Biochemist: The target is mitochondrial PRELI domain-containing protein 1 from Trichinella, possibly just one domain of it: MKYYCMKSDFKNTWDEVVSAFWQRYPNPYSSHVLCEDTVFRNVVGNKLITKRIFIKTARIPKWGERFISCKQVPVLEESVVDRDSQKLITYTRNISYARLMSIEEKCIYQADPMNSQCTMLTREAWFKCNLKGFASAIQRLSLERFKHHANNANKGLQFVIAKMLSARQNQVYSKSEC

The starting minibinder is: ESLVDAQWRKEAALDYEQRPNSKAYKILIKILKKEGMDDFVAAVKELRSSGKESPLFRWLFRRRR

Folding the sequences together gives this model.
């Protein structure tokens, strides 16, 4: 099993980050996300619980094609938006090939208690492969690809935030010209 | 009104009205059947139709929460 933790921050309020999170697809940094579907949503007090299915493309190296016949990988995401604590927590894992390998991700987006204009992101991931003789190589490859996609996910969310704020600013100017 | 509160209302209402079989759902079911994972197929169908989460999903995520 391999573990990875990446901490980053957004120079945006939690309000801005989470609002954009719900609208994060499509963006220029998420071309590997082919489609998304919300399959469950429930509101419990100040918590909004959502479960989504994503279909993502994966590039399979030639030596791995023997074990993985499909380059589309279904992923289940659970997200919980908590307005009381100003936390967004996401749990993500592959459904396809779950007995052969697992990639589990946990993200916490939290308002910075020392600076309400910033949002902290903690991203954790766990990689396990049960394929004897290949487990270490697959786990290492999965970790390297995860780092790449994690950076692109951050860029994608930053792009959506900027686009959302720009559109809101233009709408404000249009109303004031009346 | 905050951006989260405005978007929250949209998100809470949208899910109720948007429960058709989606492209992602159909692809997921096809892939799981091809992999011989009939227990996960049943679990996904239950989640989609009733919102009920199978122990298969809760067990898989609980170790990280």
């Amino acid at each position: 099993m391999k573990y990875y933790c990446m901490k980053s921050d957004f120079k945006n309020t939690w309000d801005e980050v989470v609002s954009a999170f719900w609208q994060r697809y499509p963006n220029p940094y998420s071309s590997h996300v082919l489609c998304e579907d919300t399959v469950f949503r429930n509101v419990v007090g100040n918590k909004l619980i959502t479960k989504r299915i994503f279909i993502k493309t994966a590039r399979i190296p030639k030596w791995g094609e023997r074990f993985i016949s499909c380059k589309q990988v279904p992923v289940l995401e659970e997200s919980v938006v908590d307005r009381d604590s100003q936390k967004l927590i996401t749990y993500t894992r592959n459904i396809s090939y779950a007995r052969l390998m697992s990639i589990e991700e946990k993200c916490i987006y939290q308002a910075d208690p020392m600076n309400s204009q910033c949002t902290m992101l903690t991203r954790e991931a766990w990689f396990k492969c049960n394929l004897k003789g290949f487990a270490s190589a697959i786990q290492r490859l999965s970790l390297e690809r995860f780092k790449h996609h994690a950076n692109n996910a951050n860029k994608g969310l930053q792009f959506v935030i900027a686009k959302m704020l720009s559109a809101r600013q233009n709408q404000v100017y249009s109303k004031s010209e009346c | 009104e905050s951006l989260v509160d405005a978007q929250w209302r949209k998100e809470a209402a949208l899910d109720y009205e948007q429960r058709p079989n989606s492209k992602a759902y159909k692809i997921l079911i096809k892939i799981l059947k091809k992999e011989g994972m009939d227990d996960f197929v049943a679990a996904v169908k239950e989640l989609r139709s009733s919102g009920k989460e199978s122990p298969l999903f809760r067990w898989l995520f609980r170790r990280r929460r």

All structures and effects on binding discussed here are computer predictions, not laboratory measurements.

True or false: the binder's E11→V mutant is predicted to outperform the starting design.

Structural biologist: False, it should underperform. E11, in the first helix, rests against the target's W22 and forms a salt bridge and a backbone hydrogen bond with its R41. Valine touches the target's R41 and L48 but loses both polar links and the W22 contact. Losing the charge pairing probably matters.

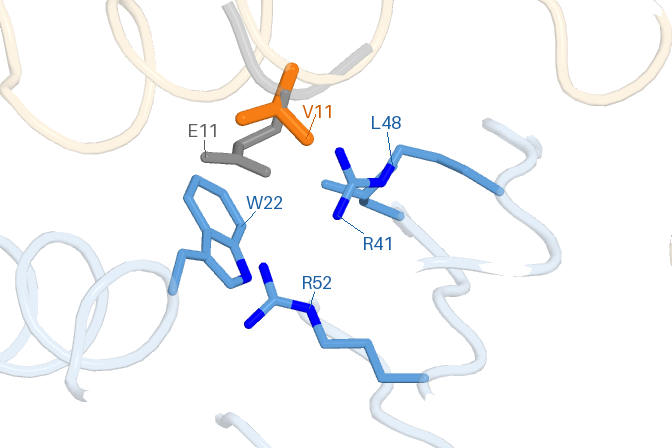
E11→V near the target's W22, R41 and L48, with the old side chain gray, the new one orange and target residues blue. Here and below, any dashes link polar atoms that lie close in one sampled model; the discussion ignores those that don't recur across predictions.

Biochemist: Determine whether predicted binding rises after E53→W.

Structural biologist: No, it stays about flat. This loop glutamate pairs with the target's K51 but sits near its like-charged E78. Tryptophan lies against K51, L76 and E78, hydrogen bonding to E78. Those gains may simply offset the lost salt bridge.

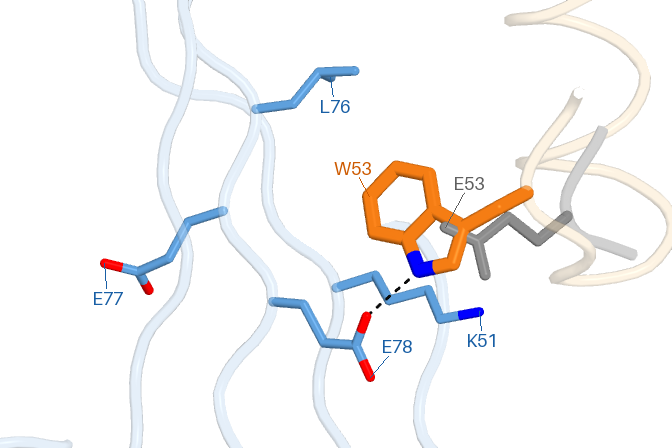
E53→W beside the target's K51, L76 and E78.

Biochemist: Does L3→T bind more tightly in the model?

Structural biologist: No, far less tightly. L3, in the first helix, contacts the target's D15, E16 and R168, with a backbone hydrogen bond to D15. The mutant has no reliable placement, so I can only suggest that threonine is too small or polar here.

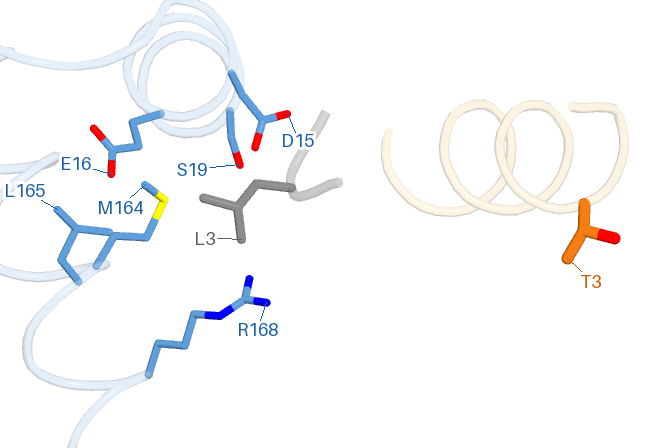
L3→T overlaid on the earlier pose, near the target's D15, E16 and R168.

Biochemist: True or false: S22→E is expected to beat the starting design.

Structural biologist: True, and it becomes the current lead. S22, in the second helix, hydrogen bonds to the target's D37, which glutamate only grazes. The binder's R48 also loses its salt bridge to D37, but its K23 and A24 gain backbone hydrogen bonds there. The benefit may come from that rearrangement.

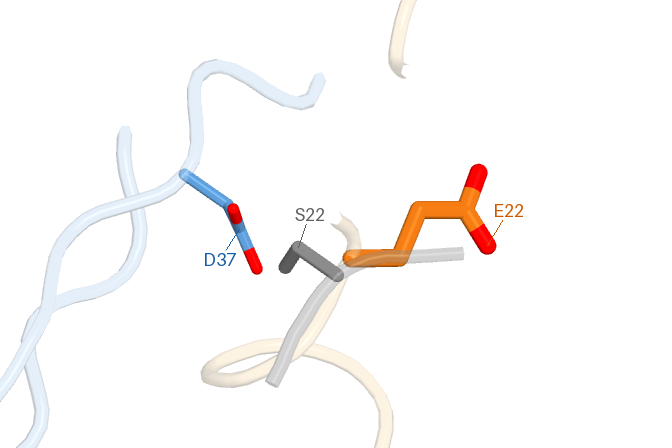
S22→E beside the target's D37.

Biochemist: Does predicted binding rise after L60→Y?

Structural biologist: No, it falls sharply. L60, in the fourth helix, makes a backbone hydrogen bond to the target's E104. Tyrosine instead lies against the target's L76, R93 and I95, while the binder's K23 and A24 lose contacts. The larger ring may disturb the wider fit.

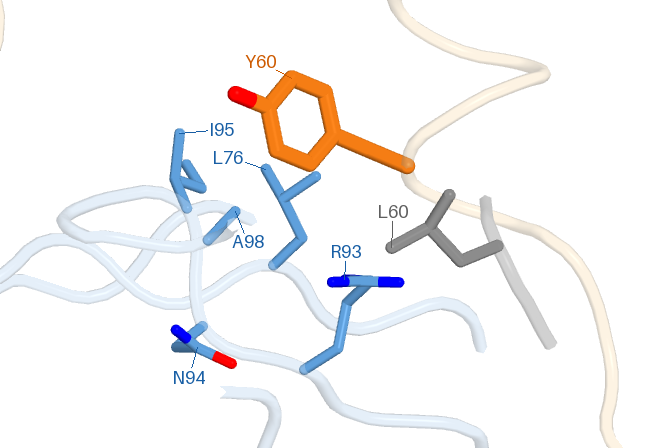
L60→Y near the target's L76, R93 and I95, with the old binder overlaid on the new pose.

Biochemist: Is the E11→W, E53→R, W59→N mutant modelled to bind more tightly?

Structural biologist: No, much less tightly, with no dependable pose. It removes E11's charge pairing with the target's R41, the glutamate near the target's E78, and the fourth-helix ring lying along the target's Y91 to R93 and E104. I can't apportion the blame.

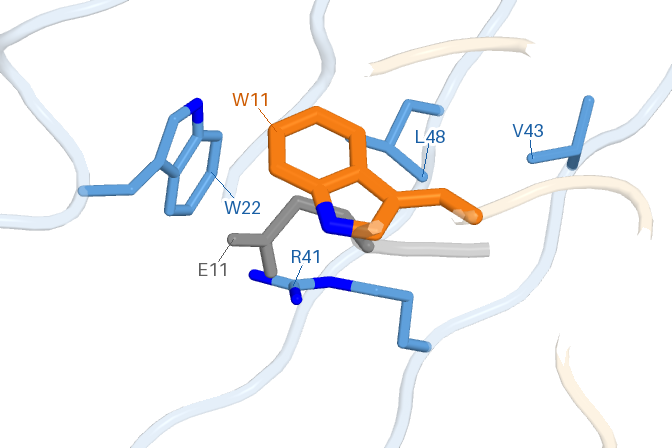
E11→W near the target's W22, R41 and L48.

Biochemist: True or false: E11→V, now alongside S22→E, is predicted to outperform the current lead.

Structural biologist: False, it should do far worse. Glutamate's links to the target's W22 and R41 go, and valine finds no stable partner. The binder's S2 and L3 also release the target's D15, suggesting that E11 helps seat the whole first helix.

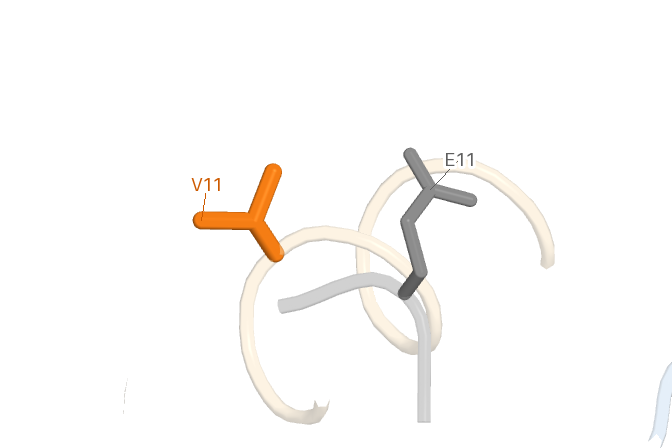
E11→V with the old binder overlaid on the new pose and no target residue near enough to show.

Biochemist: Determine whether computed binding rises after W8→F.

Structural biologist: No, it falls. Both rings sit on the first helix against the target's N46, K47, L48, V81 and R83. Phenylalanine adds the target's V43 but misses its W22, and the binder's E11 loses its backbone hydrogen bond to the target's R41. The smaller ring may support this pose less well.

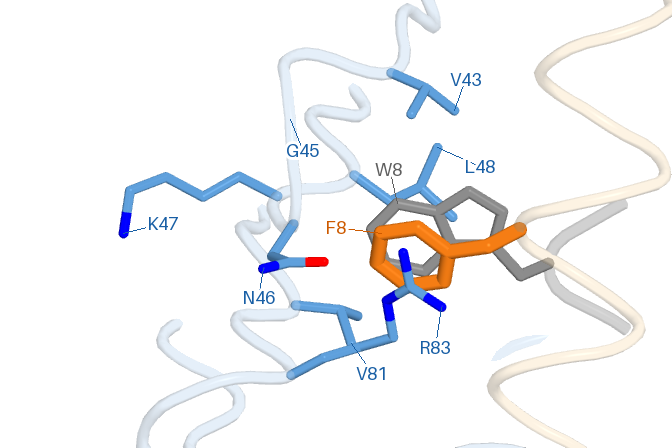
W8→F among the target's V43, L48, V81 and R83.

Biochemist: Should we expect tighter binding from S50→T?

Structural biologist: No, about the same. This third-helix serine only brushes the target's F40, and threonine makes no lasting contact, so the added methyl group seems to matter little.

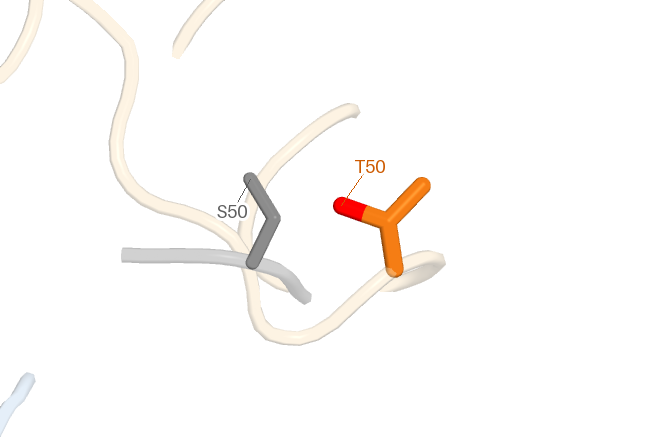
S50→T with the old binder overlaid on the new pose and no target residue in range.

Biochemist: True or false: E11→K, Y25→D and F61→M together are predicted to beat the current lead.

Structural biologist: False, they fare far worse, and the model can't place the binder confidently. Previously Y25 made a backbone hydrogen bond to the target's D37, and F61 touched its W126. Lysine near the target's R41 and aspartate near its D37 could both be repelled, but neither effect is isolated.

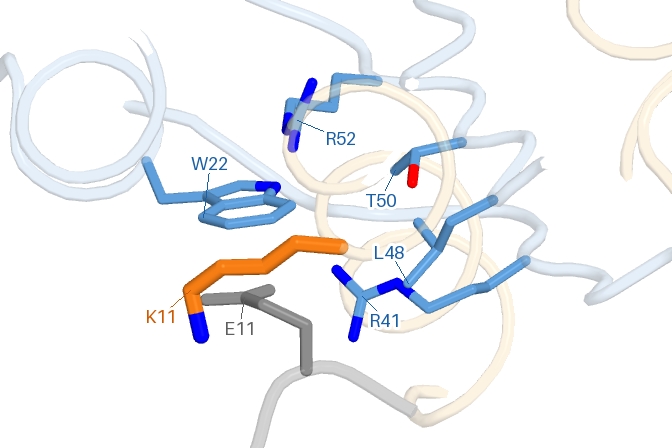
E11→K overlaid on the earlier pose, near the target's W22 and R41.

Biochemist: Does modelled binding rise after the binder's F40→L?

Structural biologist: No, it falls. This third-helix ring rests on the target's A98 and R99, whereas leucine holds no consistent contact. The binder shifts, and its K23 and A24 lose their hydrogen bonds to the target's D37. The ring may help brace this pose.

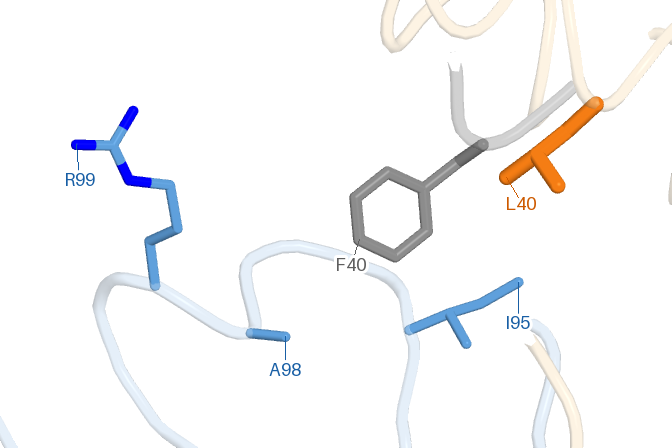
The binder's F40→L near the target's A98 and R99.

Biochemist: Is E17→Q predicted to bind more tightly?

Structural biologist: No, far less tightly. Neither side chain at this loop position steadily touches the target. The binder's V4 and Q7 lose the target's W22, but local contacts don't explain why.

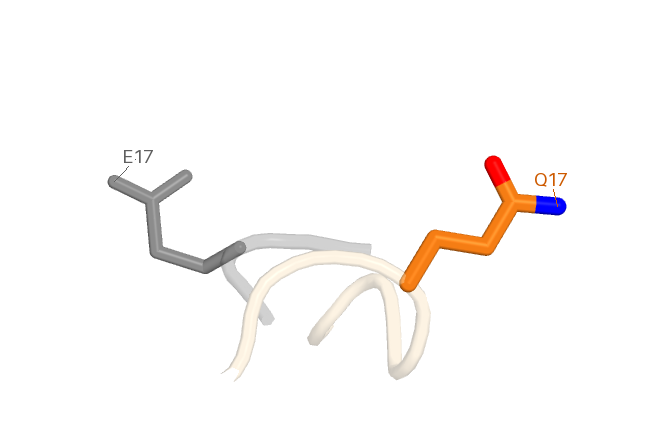
E17→Q with the old binder overlaid on the new pose and no target residue close enough to draw.

Biochemist: True or false: L47→Y is expected to outperform the current lead.

Structural biologist: True, and it takes over as the current lead. This third-helix leucine touches the target's K51 and L76, while tyrosine meets the target's F40. The binder shifts, bringing its P20 onto that same ring and its A24 onto the target's V39. Burying this hydrophobic patch plausibly outweighs the lost contacts.

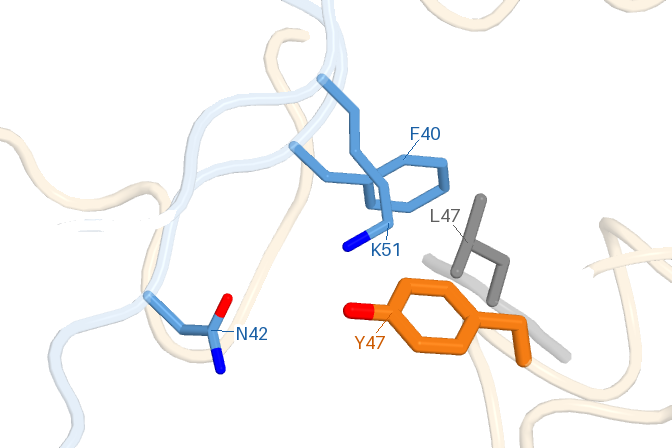
L47→Y near the target's F40 and K51, with the old binder overlaid on the new pose.

Biochemist: Determine whether predicted binding rises after A24→L, I27→L and E35→D.

Structural biologist: No, it falls. All lie in the second helix. L24 trades the target's V39 for its C35, E36, I53 and I55, and L27 reaches the target's I55 and Q72. D35 touches the target's S96 and Y97 but lacks glutamate's hydrogen bond to S96. The pose shifts, and the binder's P20 leaves the target's F40. Extra contacts needn't mean a better fit, though no single culprit emerges.

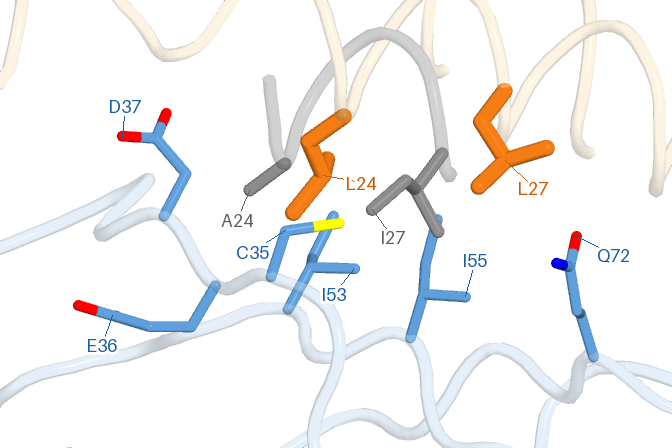
A24→L and I27→L near the target's D37, I53, I55 and Q72.

Biochemist: Does Q18→Y give tighter computed binding?

Structural biologist: No, much weaker. This loop glutamine has no persistent target contact, and the tyrosine mutant yields no trustworthy pose. The contacts offer no explanation.

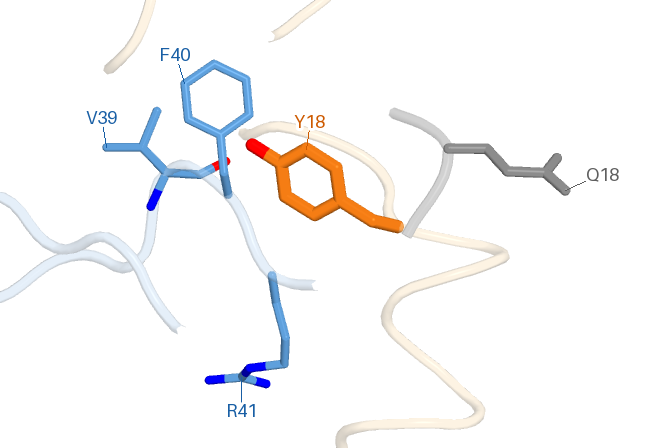
Q18→Y overlaid on the earlier pose, near the target's V39, F40 and R41.

Biochemist: True or false: W8→F, R62→F and R63→K together are predicted to beat the current lead.

Structural biologist: True, making this the current lead. In the binder's tail, R62 pairs with the target's E104 but sits near its positive R93. Phenylalanine gives up both charge interactions and lies along the target's Y91, T92, R93 and E104. K63 preserves the salt bridge to the target's E78, and F8 adds its V43. W8→F hurt on its own, but here the tryptophan has already lost the target's W22, so shrinking it may cost less. No one mutation can claim the gain.

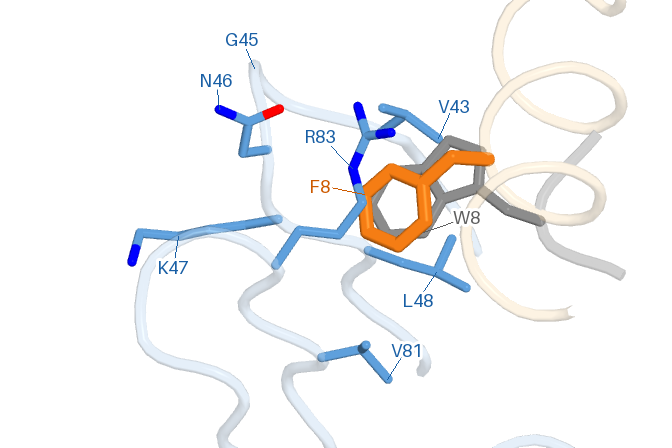
W8→F among the target's V43, K47, L48, V81 and R83.

Biochemist: Does predicted binding rise after E17→Q, Y25→F and W59→R?

Structural biologist: No, it falls. Position 17 still has no steady partner, and F25 keeps tyrosine's contacts with the target's V39 and F40. R59 retains a backbone hydrogen bond to the target's R93 but loses tryptophan's packing against R93, I95 and A98. That could hurt, but so could E17→Q, which did badly alone.

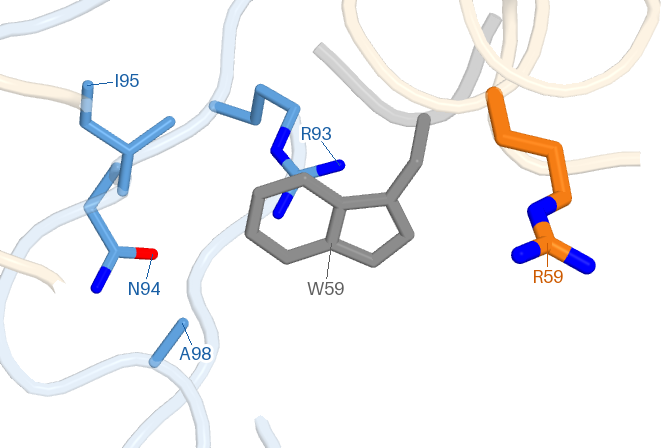
W59→R near the target's R93, I95 and A98.

Biochemist: Is the L3→I, L28→V, F62→P mutant expected to bind more tightly?

Structural biologist: No, far less tightly. I3 keeps leucine's contacts, while second-helix V28 trades the target's L76 for its D37 and I55. P62 abandons the target's Y91 to R93 and hardly reaches its E104, and the pose shifts. Losing the ring is a plausible cause, though these mutations aren't separated.

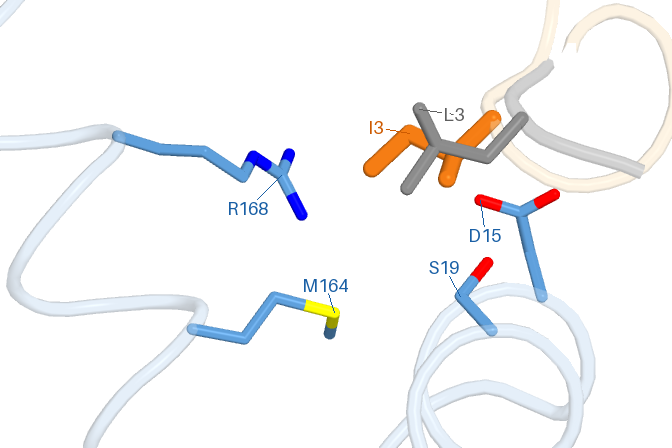
L3→I beside the target's D15, S19 and R168.

Biochemist: Which design comes out best overall, and what does this target want?

Structural biologist: The best carries W8→F, S22→E, L47→Y, R62→F and R63→K. It has a confidently modelled interface and is predicted to bind far better than the starting design: ESLVDAQFRKEAALDYEQRPNEKAYKILIKILKKEGMDDFVAAVKEYRSSGKESPLFRWLFFKRR

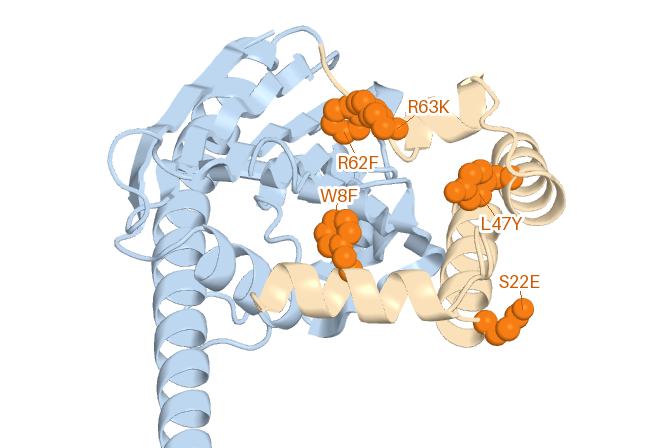
The final complex, with the target pale blue, the binder pale orange and side chains that differ from the start as orange spheres.

Structural biologist: The predictions favor a first helix with hydrophobic residues at 3 and 4 near the target's D15, an aromatic at 8 against its L48 and V81, and acids at 5 and 11 facing its R83 and R41. In the middle, the binder's P20, Y25 and Y47 cover the target's F40, and its L28 meets the target's I53 and L76. Toward the tail, the favored design has aromatics at 59, 61 and 62 against the target's strands around L76 and R93, with positive residues at 63 and 64 pairing with the target's E78 and E104.

The models argue against replacing the binder's E11, putting threonine at 3 or tyrosine at 60, or shrinking its F40 to leucine. They also disfavor E17→Q and Q18→Y, so even a loop position with no steady target contact is not necessarily free to change.